Engineer: The target is a glyoxalase from Actinomycetes, with this sequence: MSESDSNIVEVVARVYVEDLNAALPLYQQLSGGGDPHRFGFRDIQLAKIGSFLLIQGADEEVRSHTATIAVRDISLVEAAISEAGGALLEGPTPGPNGPRLIARHPDGNIIEYIQRSNLERS

The starting binder is this nanobody: EVQLVESGGGLVQPGRSLTLSCAASGSIDEDDGMGWYRQAPGKQRELVAAITRGGTYYADSVKGRFTISRDNAKNSIYLQMNSLRPEDTALYYCAREPQYFPLLSYWGQGTQVTVSS

Predicted starting complex, target first:
């Protein structure tokens, strides 16, 4: 864990690309090598490498989400967003990977938050 | 394309058992969360049970009665439902959710479970 006492476990930057295969080598190099985790959903193609998630074929809703952030306690996120004047667009709700929510920050950024402490050991 | 196919639903009397099965087509990552949702008429869909490499989750309403399991060799998950009650009546959906993309969940067509005398 790079920072002690942080609620944040991992930050995954979403990178929207026109051509996943063409883009991937740069992000693989920036991440120090390793095999990307590839998966798809309908016409969307994705590759996770390090802290990057490359996304080809995203519609406007998916493109509006700038990051996925794993946290230890999602209730702290909920409270912080509300206090700062943001909005919860979805959740918090339980999901197969843990409780999750989608928030619009006061600055307009839309971020997905997933709690990992209940289902996974990182 | 990943497809999820549920089976094992049916009409049963209270107190009986059923096992639901979900077979996934295509390649799935062992690190993805998989689980069972249910939706009763007039109610919101709820997560009943989930399984990841790191553990399992059960909704409070089913703890001690339902057990989720995973067979990676068969690319399948199962839901053992014991001591069934009328309130367990619902359409049960198998779901797969990529670890970093809750919005990109795959859903099956559902299998009906009806618990009545």
């Amino acid at each position: 864990m790079s920072e002690s006492d942080s609620n944040i476990v991992e930050v995954v930057a979403r990178v929207y690309v026109e051509d996943l295969n063409a883009a991937l080598p740069l992000y693989q190099q920036l991440s120090g090598g390793g095999d990307p985790h590839r998966f798809g959903f309908r016409d969307i193609q994705l590759a996770k490498i390090g802290s990057f998630l490359l996304i080809q074929g995203a519609d406007e809703e998916v493109r509006s989400h700038t990051a996925t952030i794993a946290v230890r306690d999602i209730s702290l996120v909920e409270a912080a967003i509300s206090e700062a004047g943001g909005a919860l667009l979805e959740g918090p709700t339980p999901g197969p990977n843990g409780p999750r929510l989608i928030a619009r920050h006061p600055d307009g950024n839309i971020i997905e938050y997933i709690q990992r402490s209940n289902l996974e050991r990182s | 394309e990943v497809q999820l196919v549920e089976s094992g639903g049916g009409l049963v009397q209270p107190g009986r058992s059923l096992t639901l099965s979900c077979a996934a087509s295509g390649s799935i990552d062992e690190d993805d969360g998989m689980g069972w949702y249910r939706q009763a008429p007039g109610k919101q869909r709820e997560l009943v049970a989930a399984i990841t490499r790191g553990g399992t989750y059960y909704a409070d309403s089913v703890k001690g009665r339902f057990t989720i399991s995973r067979d990676n060799a068969k690319n399948s998950i199962y839901l053992q439902m014991n001591s069934l009650r009328p309130e367990d009546t619902a359409l049960y959906y198998c779901a797969r959710e990529p670890q970093y993309f809750p919005l990109l969940s795959y859903w099956g067509q559902g299998t009906q479970v009806t618990v009545s005398s």

How does it sit?

Analyst: All structures and binding effects here are computed predictions, not measurements. Numbering is sequential along each chain, with no antibody scheme.

The binder's CDR3 loop makes most of the contacts. Its Glu97 forms a salt bridge with target Arg100, its Tyr100 rests against target Val12 and Lys48, and its residues 101 to 104 cover target Arg14, Leu46, Glu112 and Phe41. In CDR1, Asp29 hydrogen-bonds to target His37, while binder Tyr37, Leu47 and Ala50 meet the target loop from Pro94 to Pro96.

Engineer: Round 1 changes glutamate 97 to arginine, glutamine 99 to leucine and tyrosine 100 to phenylalanine, all in CDR3. What happens?

Analyst: It scores far below the start and has no reliable pose. Arginine would put a positive charge beside target Arg100, where glutamate makes a salt bridge. Repulsion is plausible, though the three mutations cannot be separated.

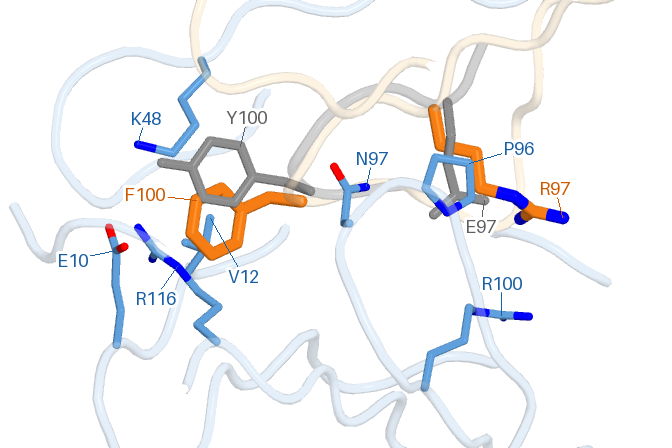
Tyrosine 100 to phenylalanine and glutamate 97 to arginine near target Val12, Lys48 and Arg100, with old side chains gray, new ones orange and target residues blue. The close-ups each come from a single predicted structure, whose polar contacts are dashed; the text counts only contacts that most of the models share.

Engineer: What about threonine 52 to leucine in CDR2, with proline 98 to lysine in CDR3?

Analyst: The predicted effect is negative, and the pose is uncertain. Binder Thr52 only grazes the target, but Pro98 lies against target Phe39 and bonds through its backbone to target Asn97. Losing proline's rigidity may loosen the loop.

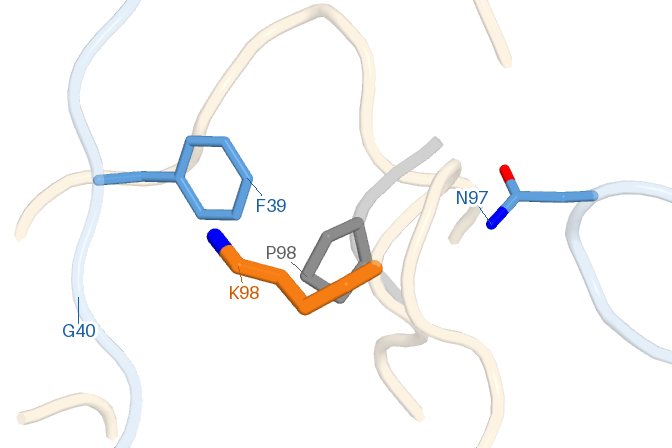
Proline 98 to lysine, with target Phe39, Gly40 and Asn97.

Engineer: Round 3 takes glutamine 99 to aspartate and leucine 103 to proline, both in CDR3.

Analyst: That falls far below the start, with no dependable placement. Binder Leu103 contacts target His65, Ile102 and Glu112. Proline restricts the backbone and removes its amide hydrogen, which may distort this stretch.

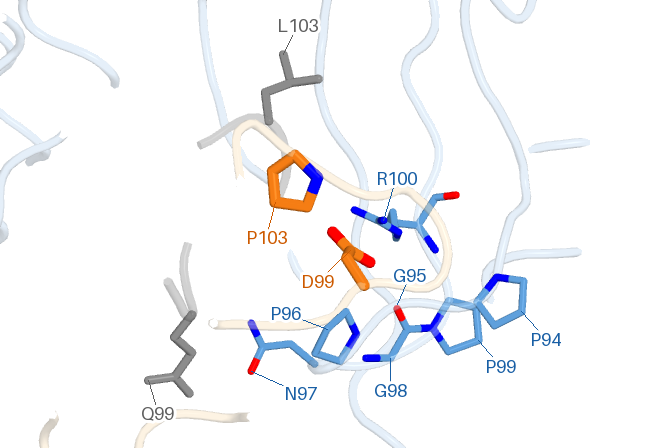
Leucine 103 to proline and glutamine 99 to aspartate, laid onto the earlier pose beside target Pro94 through Arg100.

Engineer: And leucine 103 to serine, with serine 105 to glutamine in the same loop?

Analyst: This scores above the start, so both mutations carry forward. Binder Ser103 trades leucine's packing for backbone and side-chain hydrogen bonds to target Glu112, suggesting that a small hydroxyl suits this carboxylate. Binder Pro102 gains a backbone bond to target Arg100. The new Gln105 makes only light contact, but may contribute.

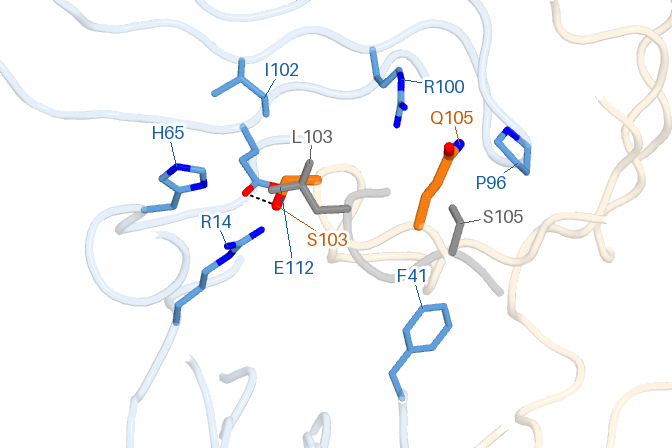
Leucine 103 to serine and serine 105 to glutamine, with target Phe41, Arg100 and Glu112.

Engineer: Round 5 stays in CDR3: glutamate 97 to histidine and phenylalanine 101 to leucine.

Analyst: It scores below the best design so far. Binder His97 still touches target Pro96 but lacks the salt bridge to target Arg100. Binder Leu101 keeps target Arg14 and Leu46 as neighbours, exchanging Ile55 and Val62 for Leu53. The lost charge pair seems the likelier cost.

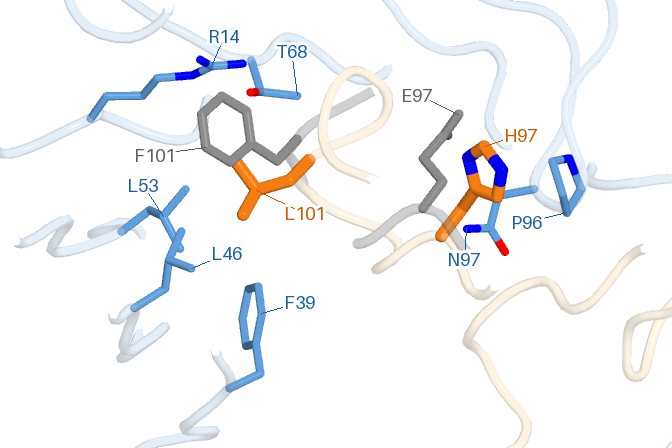
Phenylalanine 101 to leucine and glutamate 97 to histidine, with target Leu46, Leu53 and Pro96.

Engineer: How do tyrosine 100 to glycine and serine 103 to histidine fare?

Analyst: Their predicted effect is strongly negative, and no trustworthy pose emerges. Glycine removes the ring lying on target Val12 and Lys48, while histidine needs more room than serine beside target Glu112. Either could be responsible.

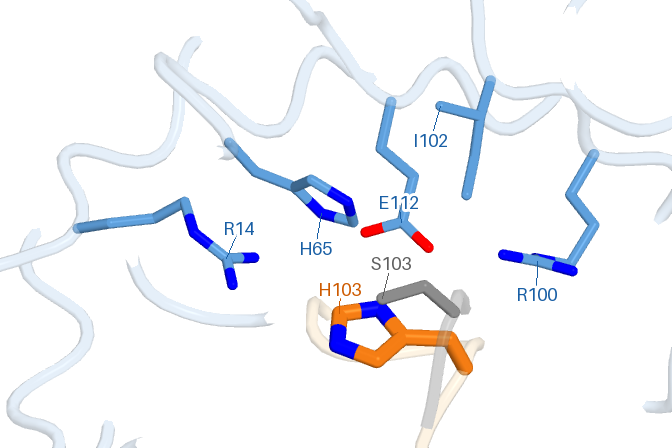
Serine 103 to histidine, with target His65, Ile102 and Glu112.

Engineer: Round 7 has one mutation in each CDR: aspartate 31 to glutamate, tyrosine 57 to asparagine and phenylalanine 101 to asparagine.

Analyst: The predicted effect is positive, and all three are kept. The longer binder Glu31 reaches target His37, while Asn57 gives up tyrosine's contact with target Pro94. Binder Asn101 swaps hydrophobic packing for a hydrogen bond to target Arg14, which also bonds to the backbone of binder Tyr100. The new contacts may outweigh those lost, but no single mutation can take the credit.

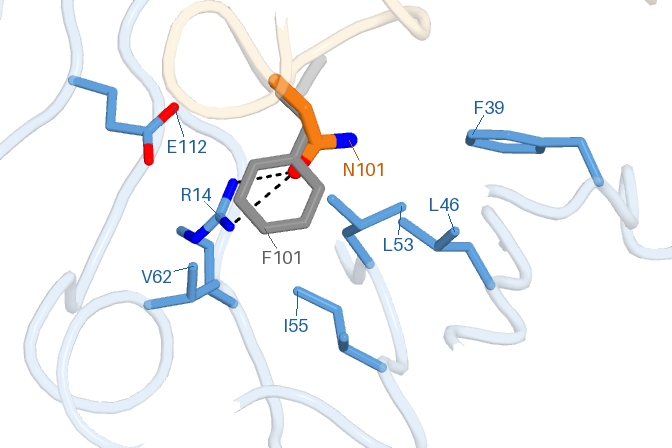
Phenylalanine 101 to asparagine, with target Arg14, Leu46 and Ile55.

Engineer: What follows from aspartate 29 to serine in CDR1 and arginine 53 to proline in CDR2?

Analyst: The variant scores far below the best design so far and cannot be placed with confidence. Serine may not maintain the contacts of binder Asp29 with target His37 and Phe39. Binder Arg53 has no stable partner on the target, but proline could reshape its loop.

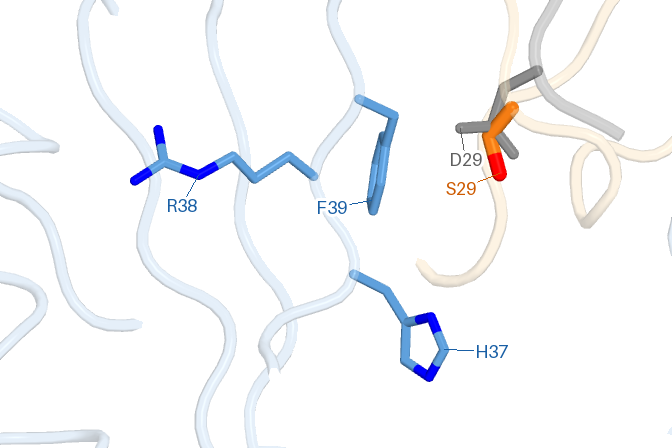
Aspartate 29 to serine, with target His37, Arg38 and Phe39.

Engineer: Round 9 returns glutamate 31 to aspartate and asparagine 57 to tyrosine, and adds glycine 54 to glutamate in CDR2.

Analyst: Together they have a negative predicted effect. Binder Asp31 hydrogen-bonds to target His37 instead of packing against it, and Tyr57 finds no lasting contact. Binder Glu54 lies near the like-charged target Glu120, and binder Ser103 loses its backbone bond to target Glu112. Which change matters is unresolved.

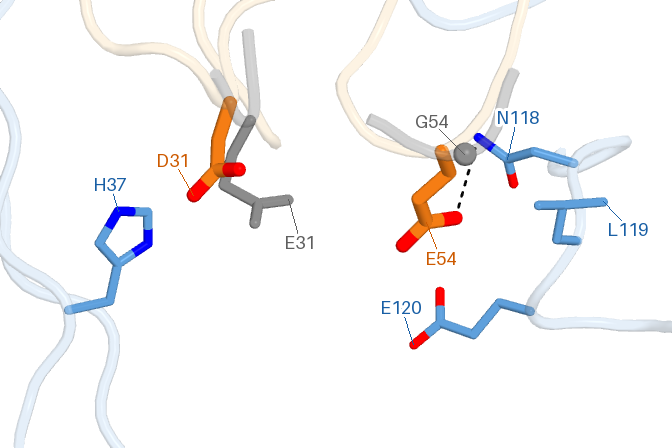
Glycine 54 to glutamate and glutamate 31 to aspartate, with target His37 and Glu120.

Engineer: What about glutamate 31 to alanine, proline 98 to leucine and serine 103 to histidine?

Analyst: That scores far below the best design so far, without a reliable pose. The replaced residues contact target His37, Phe41 and Glu112 respectively, so several parts of the interface may be disturbed at once.

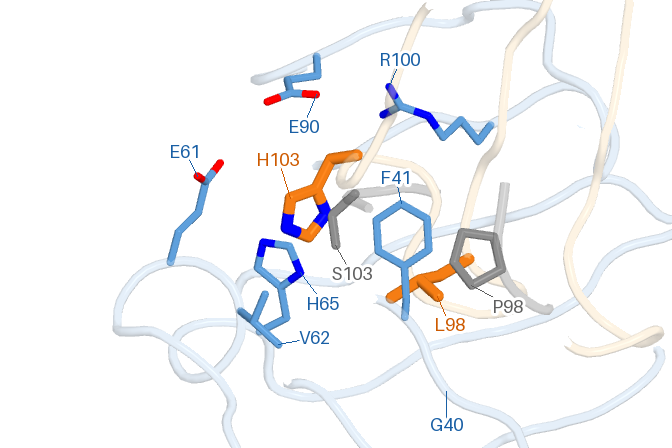
Serine 103 to histidine and proline 98 to leucine, with target Phe41, His65 and Arg100.

Engineer: Round 11 pairs glycine 54 to glutamate with asparagine 101 to leucine.

Analyst: It scores far above the best design so far, and both mutations carry forward. Binder Leu101 gives up the hydrogen bond to target Arg14 and settles against target Leu46 and Leu53, a natural match of nonpolar side chains. Binder Glu54 only brushes target Ser117 and Leu119, so leucine is the likelier source of the gain. Each mutation also appears in an earlier losing combination, so the accompanying residues matter.

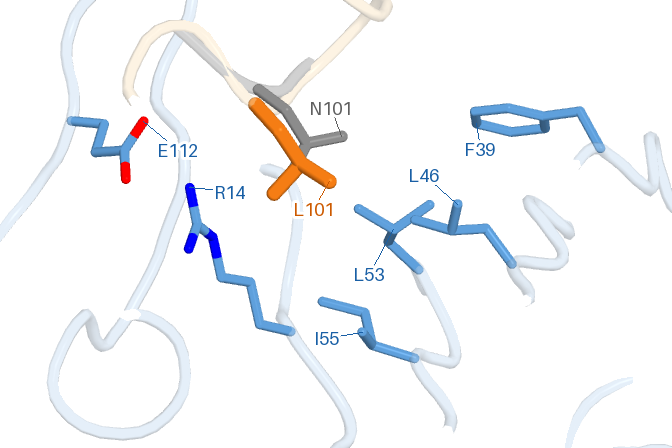
Asparagine 101 to leucine, with target Arg14, Leu46 and Leu53.

Engineer: Next come aspartate 29 to serine, glutamate 31 to aspartate and glutamine 105 to glycine.

Analyst: The predicted effect is negative. Binder Ser29 lets go of target His37 and Phe39, although binder Asp31 now engages both. Binder Gly105 loses the contact with target Pro96. Gains elsewhere, including a salt bridge from binder Lys63 to target Glu120, apparently do not compensate.

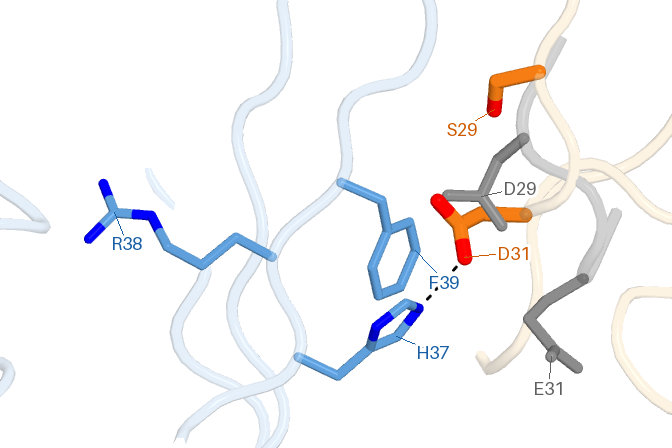
Glutamate 31 to aspartate and aspartate 29 to serine, with target His37 and Phe39.

Engineer: Round 13 tries aspartate 29 to methionine, threonine 52 to tryptophan and arginine 53 to glutamine.

Analyst: This lands far below the best design so far. Binder Met29 loses the bond to target His37 and merely skims target Gly40. Binder Trp52 presses against target Asn97, while binder Glu97 loses its packing there, so the large ring may intrude on an existing contact. Binder position 53 stays off the target.

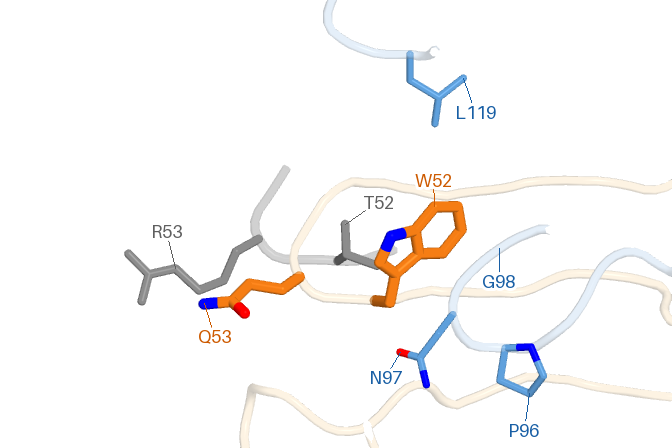
Threonine 52 to tryptophan and arginine 53 to glutamine, with target Pro96 and Asn97.

Engineer: And leucine 101 to alanine with glutamine 105 to serine?

Analyst: The pair scores below the best design so far. Binder Ala101 hardly reaches target Leu46 and Leu53, and Ser105 loses glutamine's contact with target Pro96. Both side chains are probably too short to preserve that packing.

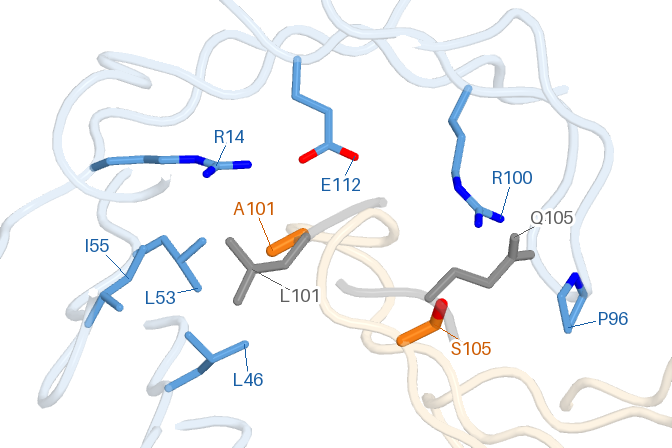
Leucine 101 to alanine and glutamine 105 to serine, with target Leu46, Leu53 and Pro96.

Engineer: Round 15 changes aspartate 29 to lysine and tyrosine 100 to asparagine.

Analyst: The predicted effect is large and negative, leaving the pose uncertain. Asparagine is unlikely to cover target Val12, Lys48 and Leu53 as tyrosine's ring does. Lysine also reverses the charge next to target His37, which may add to the cost.

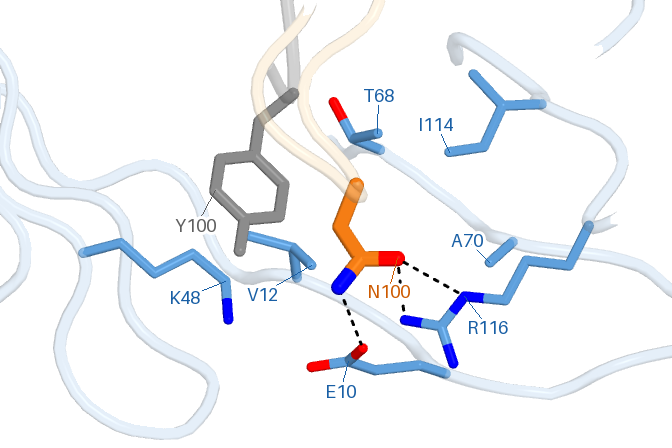
Tyrosine 100 to asparagine, with target Val12, Lys48 and Thr68.

Engineer: What about aspartate 29 to tyrosine, with glycine 55 to asparagine in CDR2?

Analyst: It scores about level with the best design so far, which stays in place. Binder Tyr29 loses the hydrogen bond to target His37 but lies against target Phe39 and Gly40, so aromatic packing may substitute for the polar contact. Binder Asn55 makes no persistent contact.

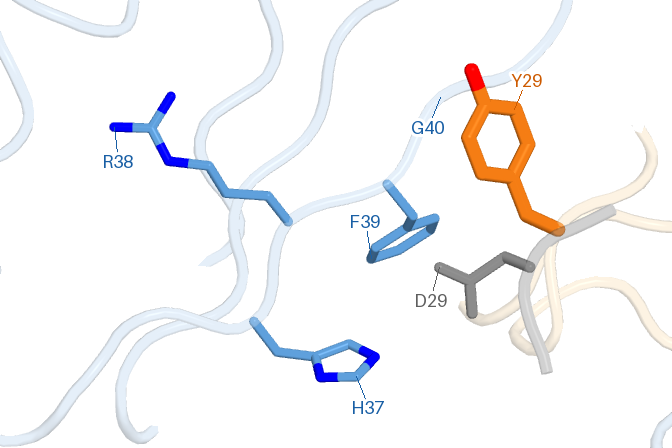
Aspartate 29 to tyrosine, with target His37, Phe39 and Gly40.

Engineer: Round 17 takes alanine 50 to threonine in CDR2 and leucine 104 to tryptophan in CDR3.

Analyst: The result is far below the best design so far, with no convincing pose. Binder Ala50 sits against target Pro96, and binder Leu104 against target Phe41. Both replacements are bulkier and may crowd surfaces that already fit.

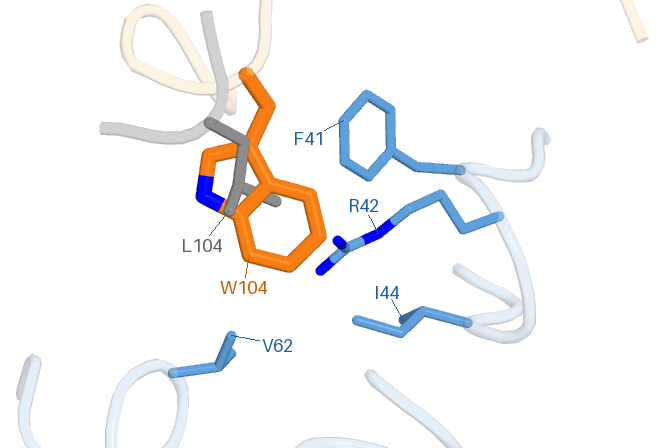
Leucine 104 to tryptophan, with target Phe41, Ile44 and Val62.

Engineer: How about proline 102 to glycine, serine 103 to histidine and glutamine 105 to alanine?

Analyst: Their predicted effect is strongly negative. Binder Gly102 makes backbone hydrogen bonds but loses proline's packing against target Arg100, Glu112 and Ile114, and Ala105 loses target Pro96. Binder His103 still bonds to target Glu112 and adds contacts with target His65 and Ile102, so its contacts do not explain the drop. Lost packing and a more flexible loop might.

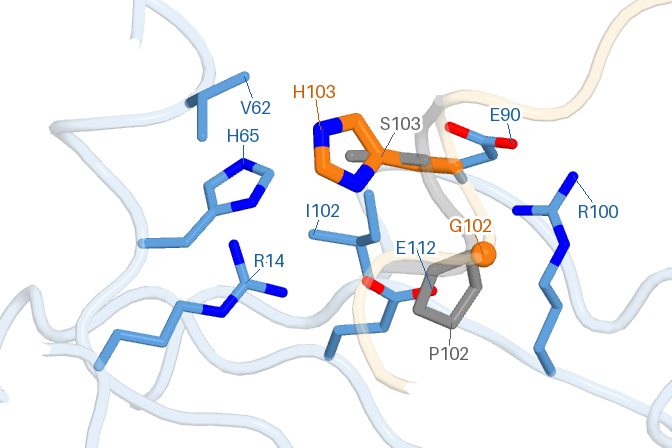
Serine 103 to histidine and proline 102 to glycine, with target His65, Arg100 and Glu112.

Engineer: Round 19 combines threonine 52 to glutamate, glycine 55 to aspartate and serine 103 to aspartate.

Analyst: It scores far below the best design so far. Binder Asp103 gains a salt bridge to target Arg14 and a hydrogen bond to target His65, but replaces serine's bonds to target Glu112 with a close approach of like charges. That may outweigh the gains. In CDR2, Glu52 bonds to target Ser117, which Asp55 only grazes.

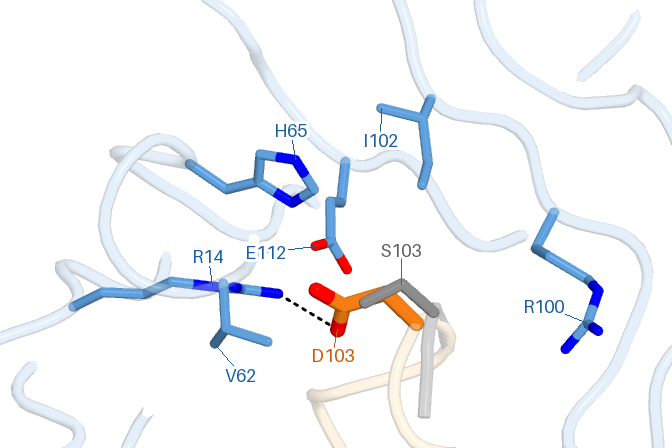
Serine 103 to aspartate, with target Arg14, His65 and Glu112.

Engineer: Which design ranks highest overall?

Analyst: The one from round 11, which scores far above the start and has a confident predicted interface. It carries aspartate 31 to glutamate, glycine 54 to glutamate, tyrosine 57 to asparagine, phenylalanine 101 to leucine, leucine 103 to serine and serine 105 to glutamine.

Its sequence is: EVQLVESGGGLVQPGRSLTLSCAASGSIDEEDGMGWYRQAPGKQRELVAAITREGTNYADSVKGRFTISRDNAKNSIYLQMNSLRPEDTALYYCAREPQYLPSLQYWGQGTQVTVSS

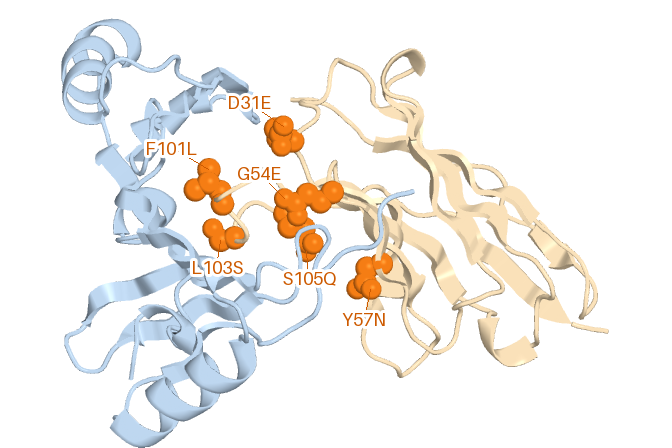
The whole final complex, with the target pale blue, the binder pale orange and side chains that differ from the start as orange spheres.

Engineer: So what does this target want from a binder?

Analyst: Every round combines mutations, so preferences at single positions are inferences. The predictions favor a CDR3 with glutamate at 97 to pair with target Arg100, tyrosine at 100 over target Val12 and Lys48, and leucine at 101 against target Leu46 and Leu53. They also favor prolines at 98 and 102, a small hydrogen-bond donor at 103 facing target Glu112, leucine at 104 beside target Phe41, and glutamine at 105 reaching target Pro96.

Outside CDR3, they favor keeping binder Tyr37, Leu47 and Ala50 against the target's Pro94 to Pro96 loop. Binder Glu31 and either aspartate or tyrosine at 29 cover target His37 and Phe39.

The predictions argue against losing the negative charge at binder position 97, stripping the side chains at 100 to 102, adding bulk at 50, 52 or 104, and placing proline, histidine or aspartate at 103.